Mutations in a minibinder against a cupin domain protein

The target is a cupin domain protein from the Bacteroidota/Chlorobiota group.

Target sequence: MDTIQEKILPKLLLLDKKDQHKVLRVTGEAGMSMPEHISTKEAVVIIQEGEATFEIDHKNYNLKKDDVFIIPAGAKHKLDIQSNFQAVVIMDIDSQIEFIN

Starting minibinder: HLSKKEKAEIKRRQLREIDAIADVLIRFVLRNSGKYTPKEMTAQLKKIVKENYKGYTLTLAANVKGHLIFKLSDENGNEILIFVAKKYLKPQ

This is the structural model for those sequences.
């Protein structure tokens, strides 16, 4: 099979929201990253495809398919995608994503 | 009166549509890499949405050291964020 033919920039799609929770999908490919940000409340991350490095408090975590982890409230983090990546993120409806300049 | 199954199908279609529009915008950015400054690219993407996709709105949600973050939204409350790395933009 030939190398990657299409470049998809990172996307963050709101899949659903209800009274208590909202669910987002993160999609990207190798070399893409999400800028440094926080979530004001905890966020549950479930990796469905691919591999990414997650940096939180200056420590790196390699995450891949089937990994589940929780981003602590207020923790500064960013995501660097290593291969075709898809993750579901579940957070409280009142949680806000704040990007850091 | 819509069943639960019909409501779910409508939601899936809406999500596929907003995701597909995001891909159109991303392809535009890639095909025009280096051609537009951040302000020019923002104007071009907003024009594409305004002219071709009734019921959708594109806003620039953040500019983080030259990296642009756009929010595409529809009238049904669906949203998608699109990250445009500064390497695809013409320097100021």
């Amino acid at each position: 099979m030939d190398t990657i033919q299409e470049k998809i920039l990172p996307k963050l799609l709101l899949l659903d929201k209800k009274d208590q929770h909202k669910v987002l999908r993160v999609t990207g490919e190798a070399g893409m990253s999400m800028p440094e940000h926080i979530s004001t409340k905890e966020a549950v991350v479930i990796i469905q495809e691919g591999e990414a490095t997650f940096e939180i408090d200056h420590k790196n975590y390699n995450l891949k398919k089937d990994d589940v982890f929780i981003i602590p409230a207020g923790a500064k983090h960013k995501l660097d995608i290593q291969s075709n990546f898809q993750a579901v993120v579940i957070m409280d409806i009142d949680s806000q994503i704040e990007f850091i300049n | 009166h819509l069943s639960k199954k019909e409501k779910a199908e409508i939601k899936r279609r809406q999500l596929r549509e907003i995701d597909a529009i995001a891909d159109v915008l991303i392809r535009f950015v890639l095909r025009n890499s280096g051609k537009y400054t951040p302000k020019e690219m923002t104007a071009q993407l907003k024009k594409i949405v305004k002219e071709n996709y009734k019921g959708y709105t594109l806003t620039l949600a953040a500019n983080v050291k030259g990296h642009l973050i756009f929010k595409l939204s529809d009238e049904n409350g669906n949203e998608i964020l699109i990250f445009v790395a500064k390497k695809y933009l013409k320097p100021q």

All structures and binding effects described here are computed predictions, and none is an experimental observation.

1. L81P is expected to reduce affinity sharply. In the starting design, Leu81 on the binder's third strand makes a backbone hydrogen bond with target Leu12 and rests against that residue. Proline has no amide hydrogen to donate and fits poorly in a strand, so it probably disrupts the pairing between the chains. The mutant cannot be placed reliably on the target, and the starting sequence remains the working design.

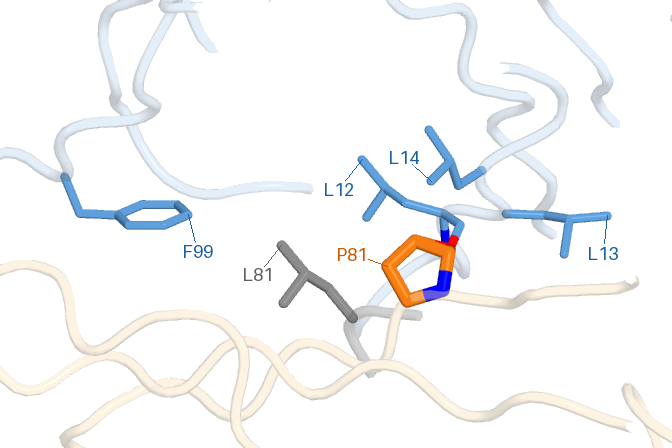
L81P near target Leu12, Leu13, Leu14 and Phe99, with the old side chain in gray, the new one in orange and target residues in blue. These views use one predicted model apiece and draw its polar contacts as dashes; the text follows the consensus of the predictions, so the two can differ.

2. With L15Y, predicted affinity is lower. Binder Leu15, on the first helix, lies against target Leu13 and Leu15. A larger ring with a polar hydroxyl may fit this aliphatic patch less well, although the mutant's position is too uncertain to show what the tyrosine does.

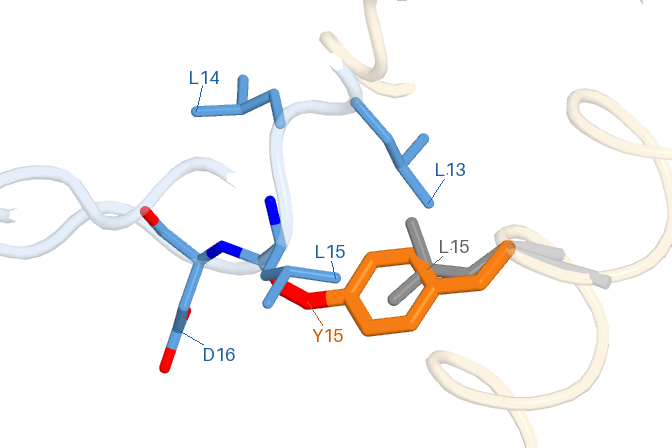
L15Y beside the target stretch from Leu13 to Asp16.

3. The predicted effect of D19F is strongly negative. Asp19, on the binder's first helix, forms a salt bridge with target Lys11, which phenylalanine cannot reproduce. No dependable binding arrangement emerges for the mutant, and either the lost charge pairing or the added bulk could be responsible.

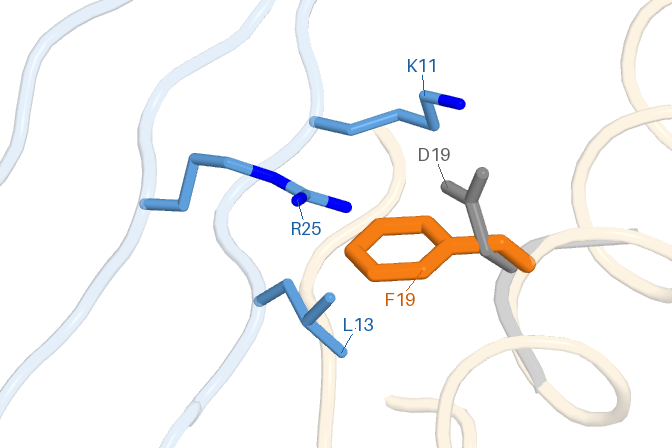
D19F, with the mutant laid onto the earlier design's pose, near target Lys11, Leu13 and Arg25.

4. N63G leaves predicted affinity essentially unchanged. Asn63, on the binder's first strand, only grazes target Asn101, and glycine makes no lasting contact. This side chain seems to contribute little, and the mutation is not kept.

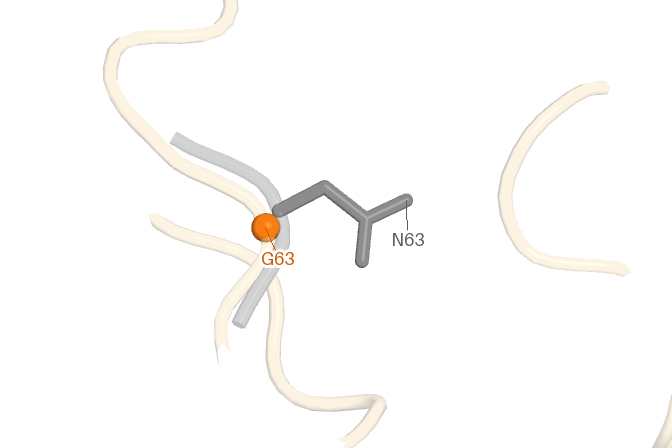
N63G on the binder, with no target residue near enough to be drawn.

5. K11R/L15F/E79K gives a much lower predicted affinity. Beforehand, binder Lys11 on the first helix brushes target Leu15 and Asp16, binder Leu15 covers the leucine patch, and binder Glu79 on the third strand shares a backbone hydrogen bond with target Leu14. The mutant has no trustworthy placement, so its contacts cannot tell us which mutation does the damage.

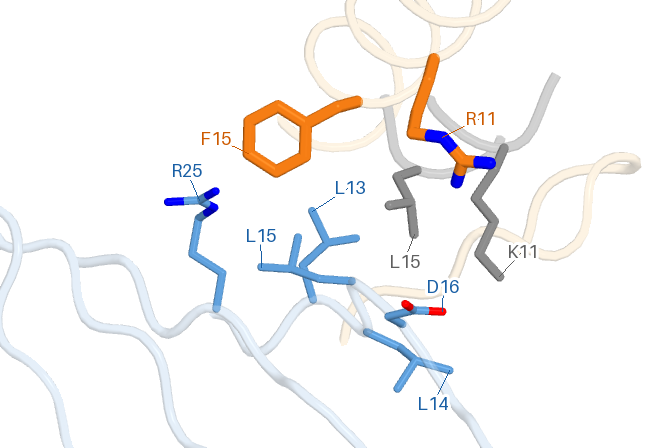
L15F and K11R near target Leu13, Leu15, Asp16 and Arg25.

6. D23N is expected to enhance affinity greatly. On the binder's first helix, the salt bridge from Asp23 to target Lys11 becomes a hydrogen bond from Asn23, and binder Arg27 comes into contact with target Glu6. Since binder Asp19 already pairs with that lysine, another carboxylate may add little while being costly to desolvate, or unwelcome near the target's glutamate. A neutral amide would keep a polar link without those penalties. This mutant becomes the working design.

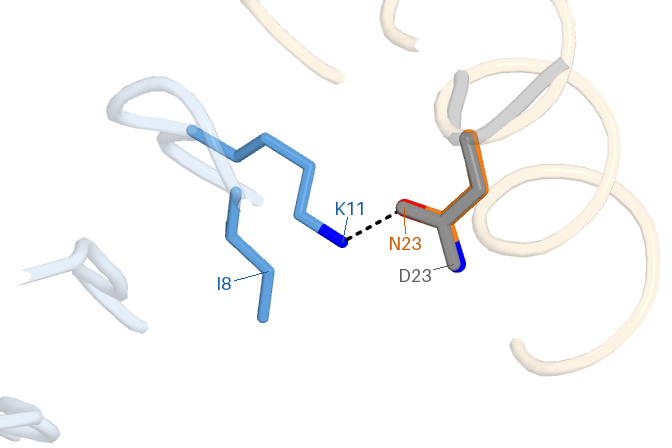
D23N with target Ile8 and Lys11.

7. For T57E/G66D/H67Q, predicted affinity is much higher. His67, on the binder's second strand, has no persistent target contact, whereas Gln67 hydrogen-bonds to the backbone of target Ser33 and leans on Pro35. Binder Val64 trades target Phe99 for Pro35, and binder Leu81 picks up Phe99. Binder positions 57, on the first strand, and 66, in a loop, make no regular contact before or after. Gln67 is the most visible explanation, but it is not tested alone. All three mutations join the working design.

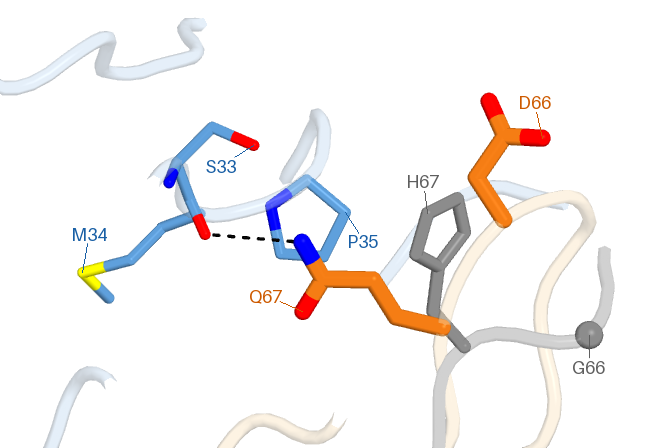
H67Q and G66D near target Ser33, Met34 and Pro35.

8. L15F/N63I/L81A has a strongly negative predicted effect. Binder Phe15 reaches target Leu13 as well as Leu15, and binder Ile63 stays at the fringe of target Asn101. Shortening binder Leu81 to alanine leaves only glancing contact, without the backbone bond to target Leu12 or the packing against Phe99. The backbone bond from binder Glu79 to target Leu14 also goes. This suggests a loosened strand pairing, which new contacts such as a hydrogen bond from binder Asn78 to target Lys17 do not offset, though the mutations' effects cannot be separated.

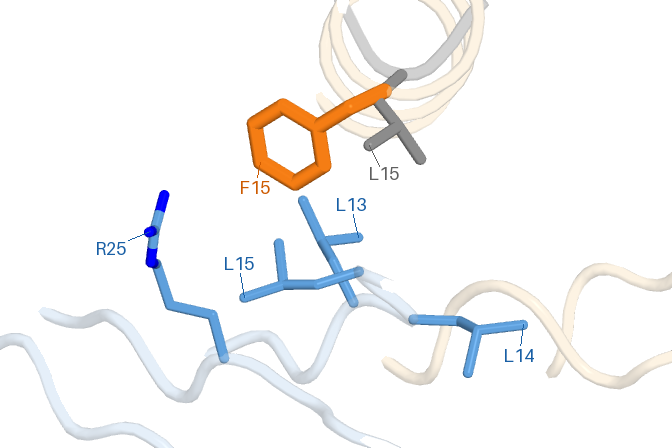
L15F with target Leu13, Leu14, Leu15 and Arg25.

9. Predicted affinity is far lower with L30I/R31T/G77Y. Leu30, on the binder's first helix, sits against target Lys7 and Leu9, while isoleucine meets Ile8 instead. Its neighbor at position 31 has no stable contact in either form, and position 77 on the binder's third strand still only skims target Leu14 and Lys17. Binder Leu81 also loses target Phe99. Altered packing may contribute, as may the placing of adjacent beta-branched residues in a helix.

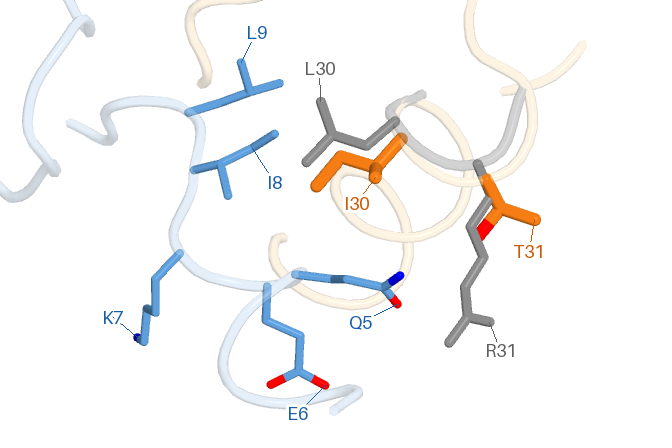
L30I and R31T alongside the target segment from Gln5 to Leu9.

10. N23W is expected to reduce affinity. Binder Asn23 hydrogen-bonds to target Lys11, whereas the tryptophan lies against target Glu6. Binder Ile69 gains contact with target Pro35, but the new packing apparently does not make up for losing a compact, neutral partner for the lysine.

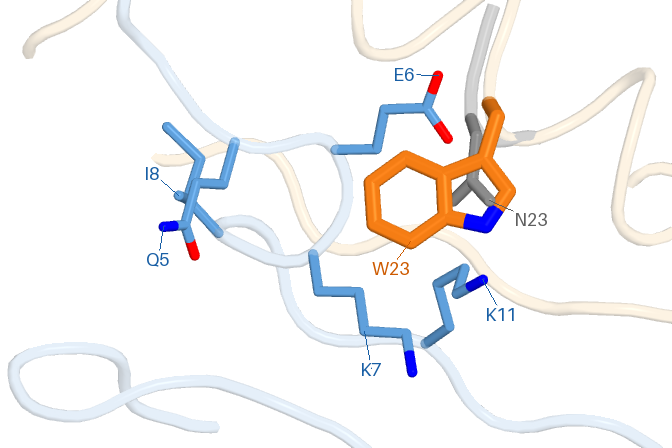
N23W near target Glu6, Lys7, Ile8 and Lys11.

11. The predicted effect of R27K/Q67M/G77A is large and negative. In the working design, Arg27 on the first helix forms a salt bridge with target Glu6, which lysine fails to maintain despite having the same charge. Binder Met67 still touches target Pro35 but lacks the amide that bonds to the Ser33 backbone. Binder position 77 stays marginal as alanine. Either lost polar link could account for the decline.

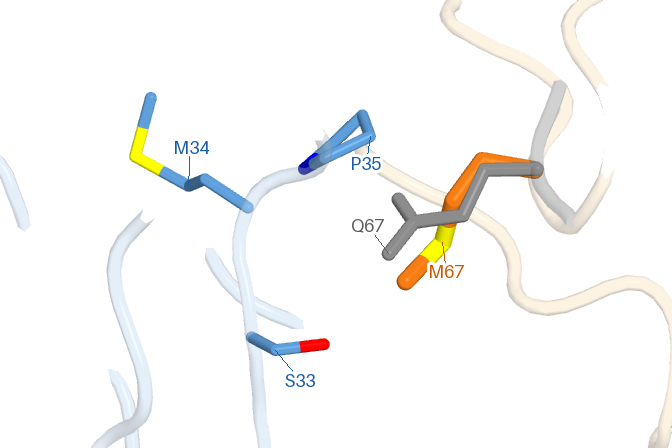
Q67M with target Ser33, Met34 and Pro35.

12. L15F on its own makes predicted affinity much lower. Binder Leu15 contacts target Leu15, and phenylalanine keeps that contact while adding target Leu13, so the contacts alone do not explain the drop. Taken with the tyrosine result, it suggests that an aromatic ring fits poorly here. This mutation may therefore account for much of the loss in mutants 5 and 8.

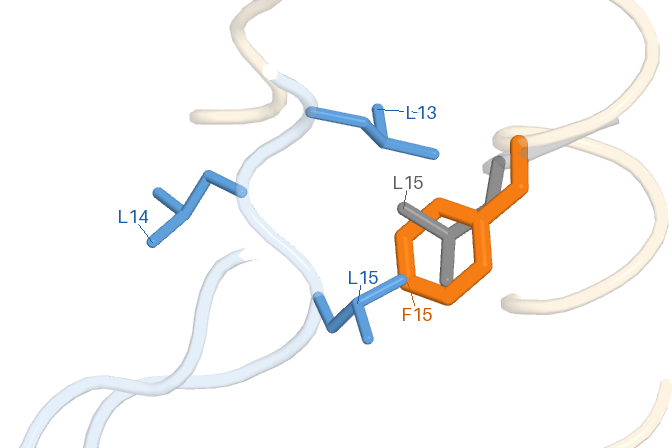
L15F beside target Leu13, Leu14 and Leu15.

13. N23D/Y53F/D66N is expected to reduce affinity substantially. Binder position 23 loses its hydrogen bond to target Lys11, and the restored aspartate does not recover its original salt bridge. Binder loop positions 53 and 66 have no consistent target contact either way. The reversal at 23 is the likeliest cause, given mutant 6, though the loop mutations may contribute.

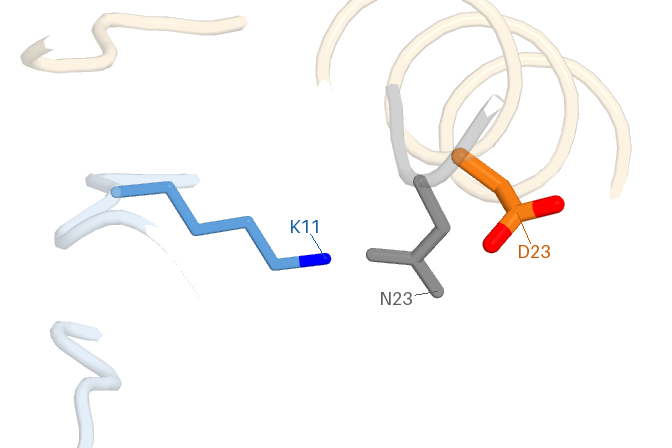
N23D with target Lys11.

14. With F83W, the predicted effect is strongly negative. Phe83, on the binder's third strand, makes a backbone hydrogen bond with target Pro10 and nestles among target Pro10, Leu12, Met34, Pro35 and Phe99. Tryptophan retains all of this, but binder Leu81 loses its contact with target Phe99. The larger ring may crowd a hydrophobic pocket that phenylalanine already fills.

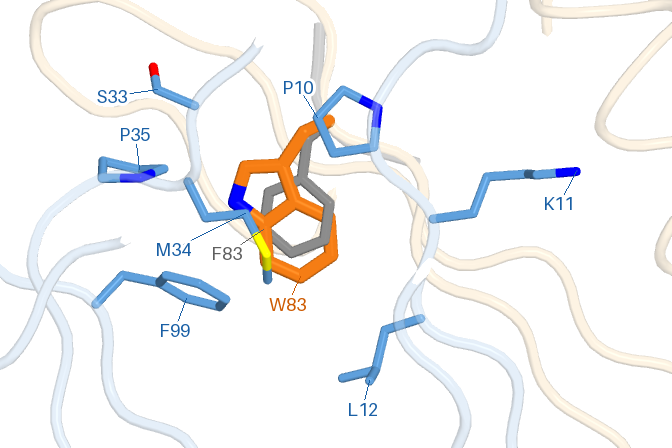
F83W among target Pro10, Leu12, Met34, Pro35 and Phe99.

15. V64F/Q67W/I69W yields a far lower predicted affinity. On the binder's first strand, position 64 exchanges target Pro35 for Phe99 while keeping Asn101. On its second strand, Trp67 stays on target Pro35 but loses the bond to Ser33, and Trp69 touches target Pro35 as well as Phe99. Meanwhile binder Phe83 loses both of those partners, and binder Leu81 loses target Phe99. Together, the new rings appear to displace the side chains that already serve this surface.

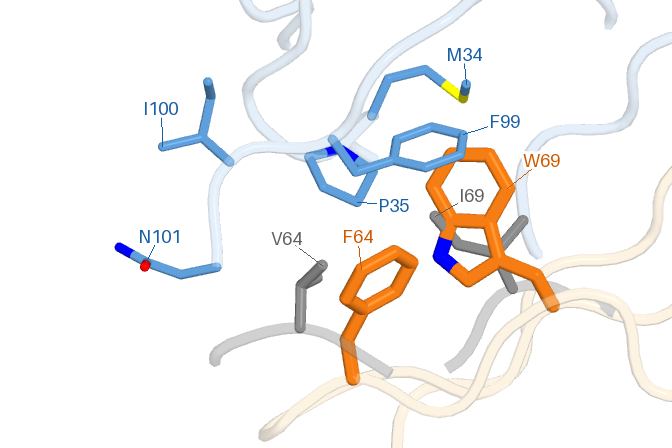
V64F and I69W near target Met34, Pro35, Phe99 and Asn101.

16. Predicted affinity is lower for I26Y. Ile26, on the binder's first helix, fits against target Ile8, Leu9 and Lys11. Tyrosine gives up Ile8 and adds a hydrogen bond to the backbone of target Pro10. The fit of a compact aliphatic side chain seems to be worth more than that bond.

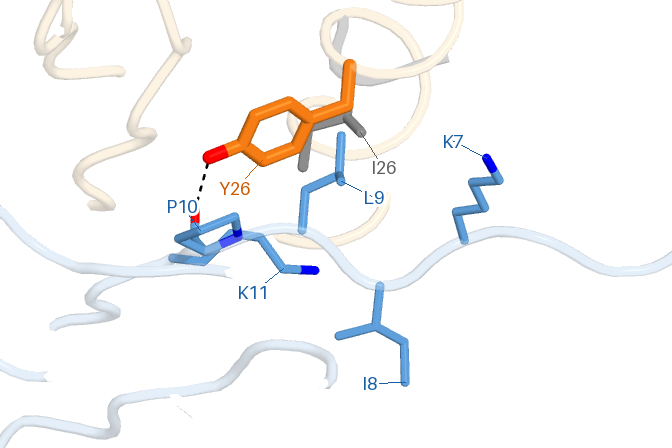
I26Y alongside the target segment from Lys7 to Lys11.

17. L30K has a negative predicted effect. Binder Leu30 contacts target Lys7 and Leu9, whereas the new lysine meets only Ile8, just as isoleucine does in mutant 9. Leucine's shape probably suits this loop better, and a positive charge near target Lys7 may add a further cost.

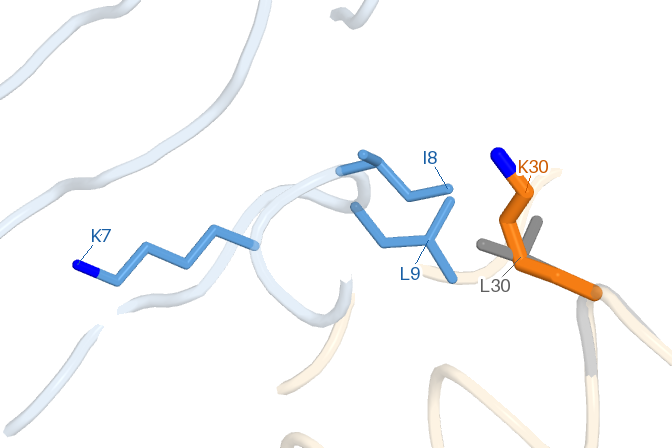
L30K with target Lys7, Ile8 and Leu9.

18. I26E/L30V/L81I is expected to reduce affinity severely. Binder Glu26 keeps the isoleucine's contacts but brings a charge against target Ile8 and Leu9, and the shorter binder Val30 no longer holds on to the target. Binder Ile81 preserves the backbone bond and packing with target Leu12, yet both it and binder Ala62 lose target Phe99. Each mutation plausibly weakens hydrophobic packing, and their shares are unknown.

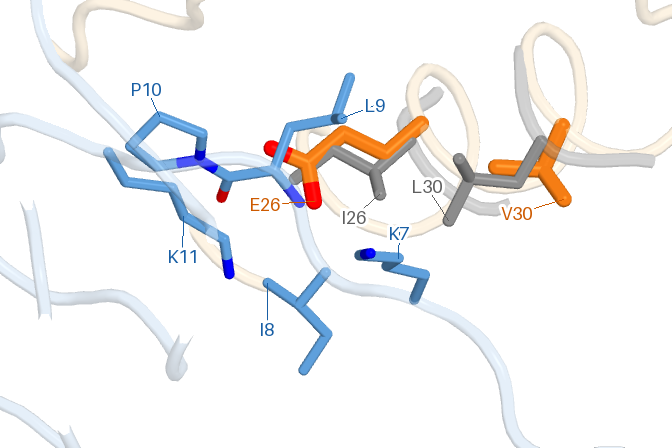
I26E and L30V beside the target segment from Lys7 to Lys11.

The best design overall is mutant 7, which carries D23N/T57E/G66D/H67Q and has a much higher predicted affinity than the starting design, with a confidently modelled interface.

Final minibinder: HLSKKEKAEIKRRQLREIDAIANVLIRFVLRNSGKYTPKEMTAQLKKIVKENYKGYELTLAANVKDQLIFKLSDENGNEILIFVAKKYLKPQ

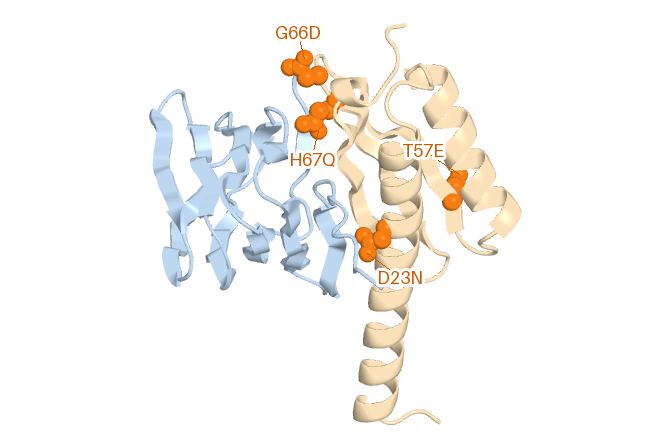
The whole final complex, with the target in pale blue, the binder in pale orange and the side chains that differ from the start as orange spheres.

The predictions favor a binder that pairs a strand with the target's backbone, joining binder Glu79, Leu81 and Phe83 to target Leu14, Leu12 and Pro10, respectively. Phenylalanine at 83 and leucine at 81 suit the hydrophobic surface around target Leu12 and Phe99, with modestly sized binder Ala62, Val64 and Ile69 alongside. Glutamine at binder position 67 offers both a hydrogen bond to the target's Ser33 backbone and contact with Pro35, although the evidence for it comes only from combined mutations.

On the binder's helix, the predictions favor aliphatic Leu15, Ile26 and Leu30, with Asp19 and a neutral Asn23 facing target Lys11, and Arg27 facing target Glu6. They disfavor proline in the pairing strand, aromatic rings at binder positions 15, 19, 23 and 26, aspartate at 23, lysine at 30, tryptophan at 83, and a cluster of large rings around target Pro35 and Phe99. In these models the target prefers an intact strand pairing, well-placed polar partners and hydrophobic side chains that fit without added bulk.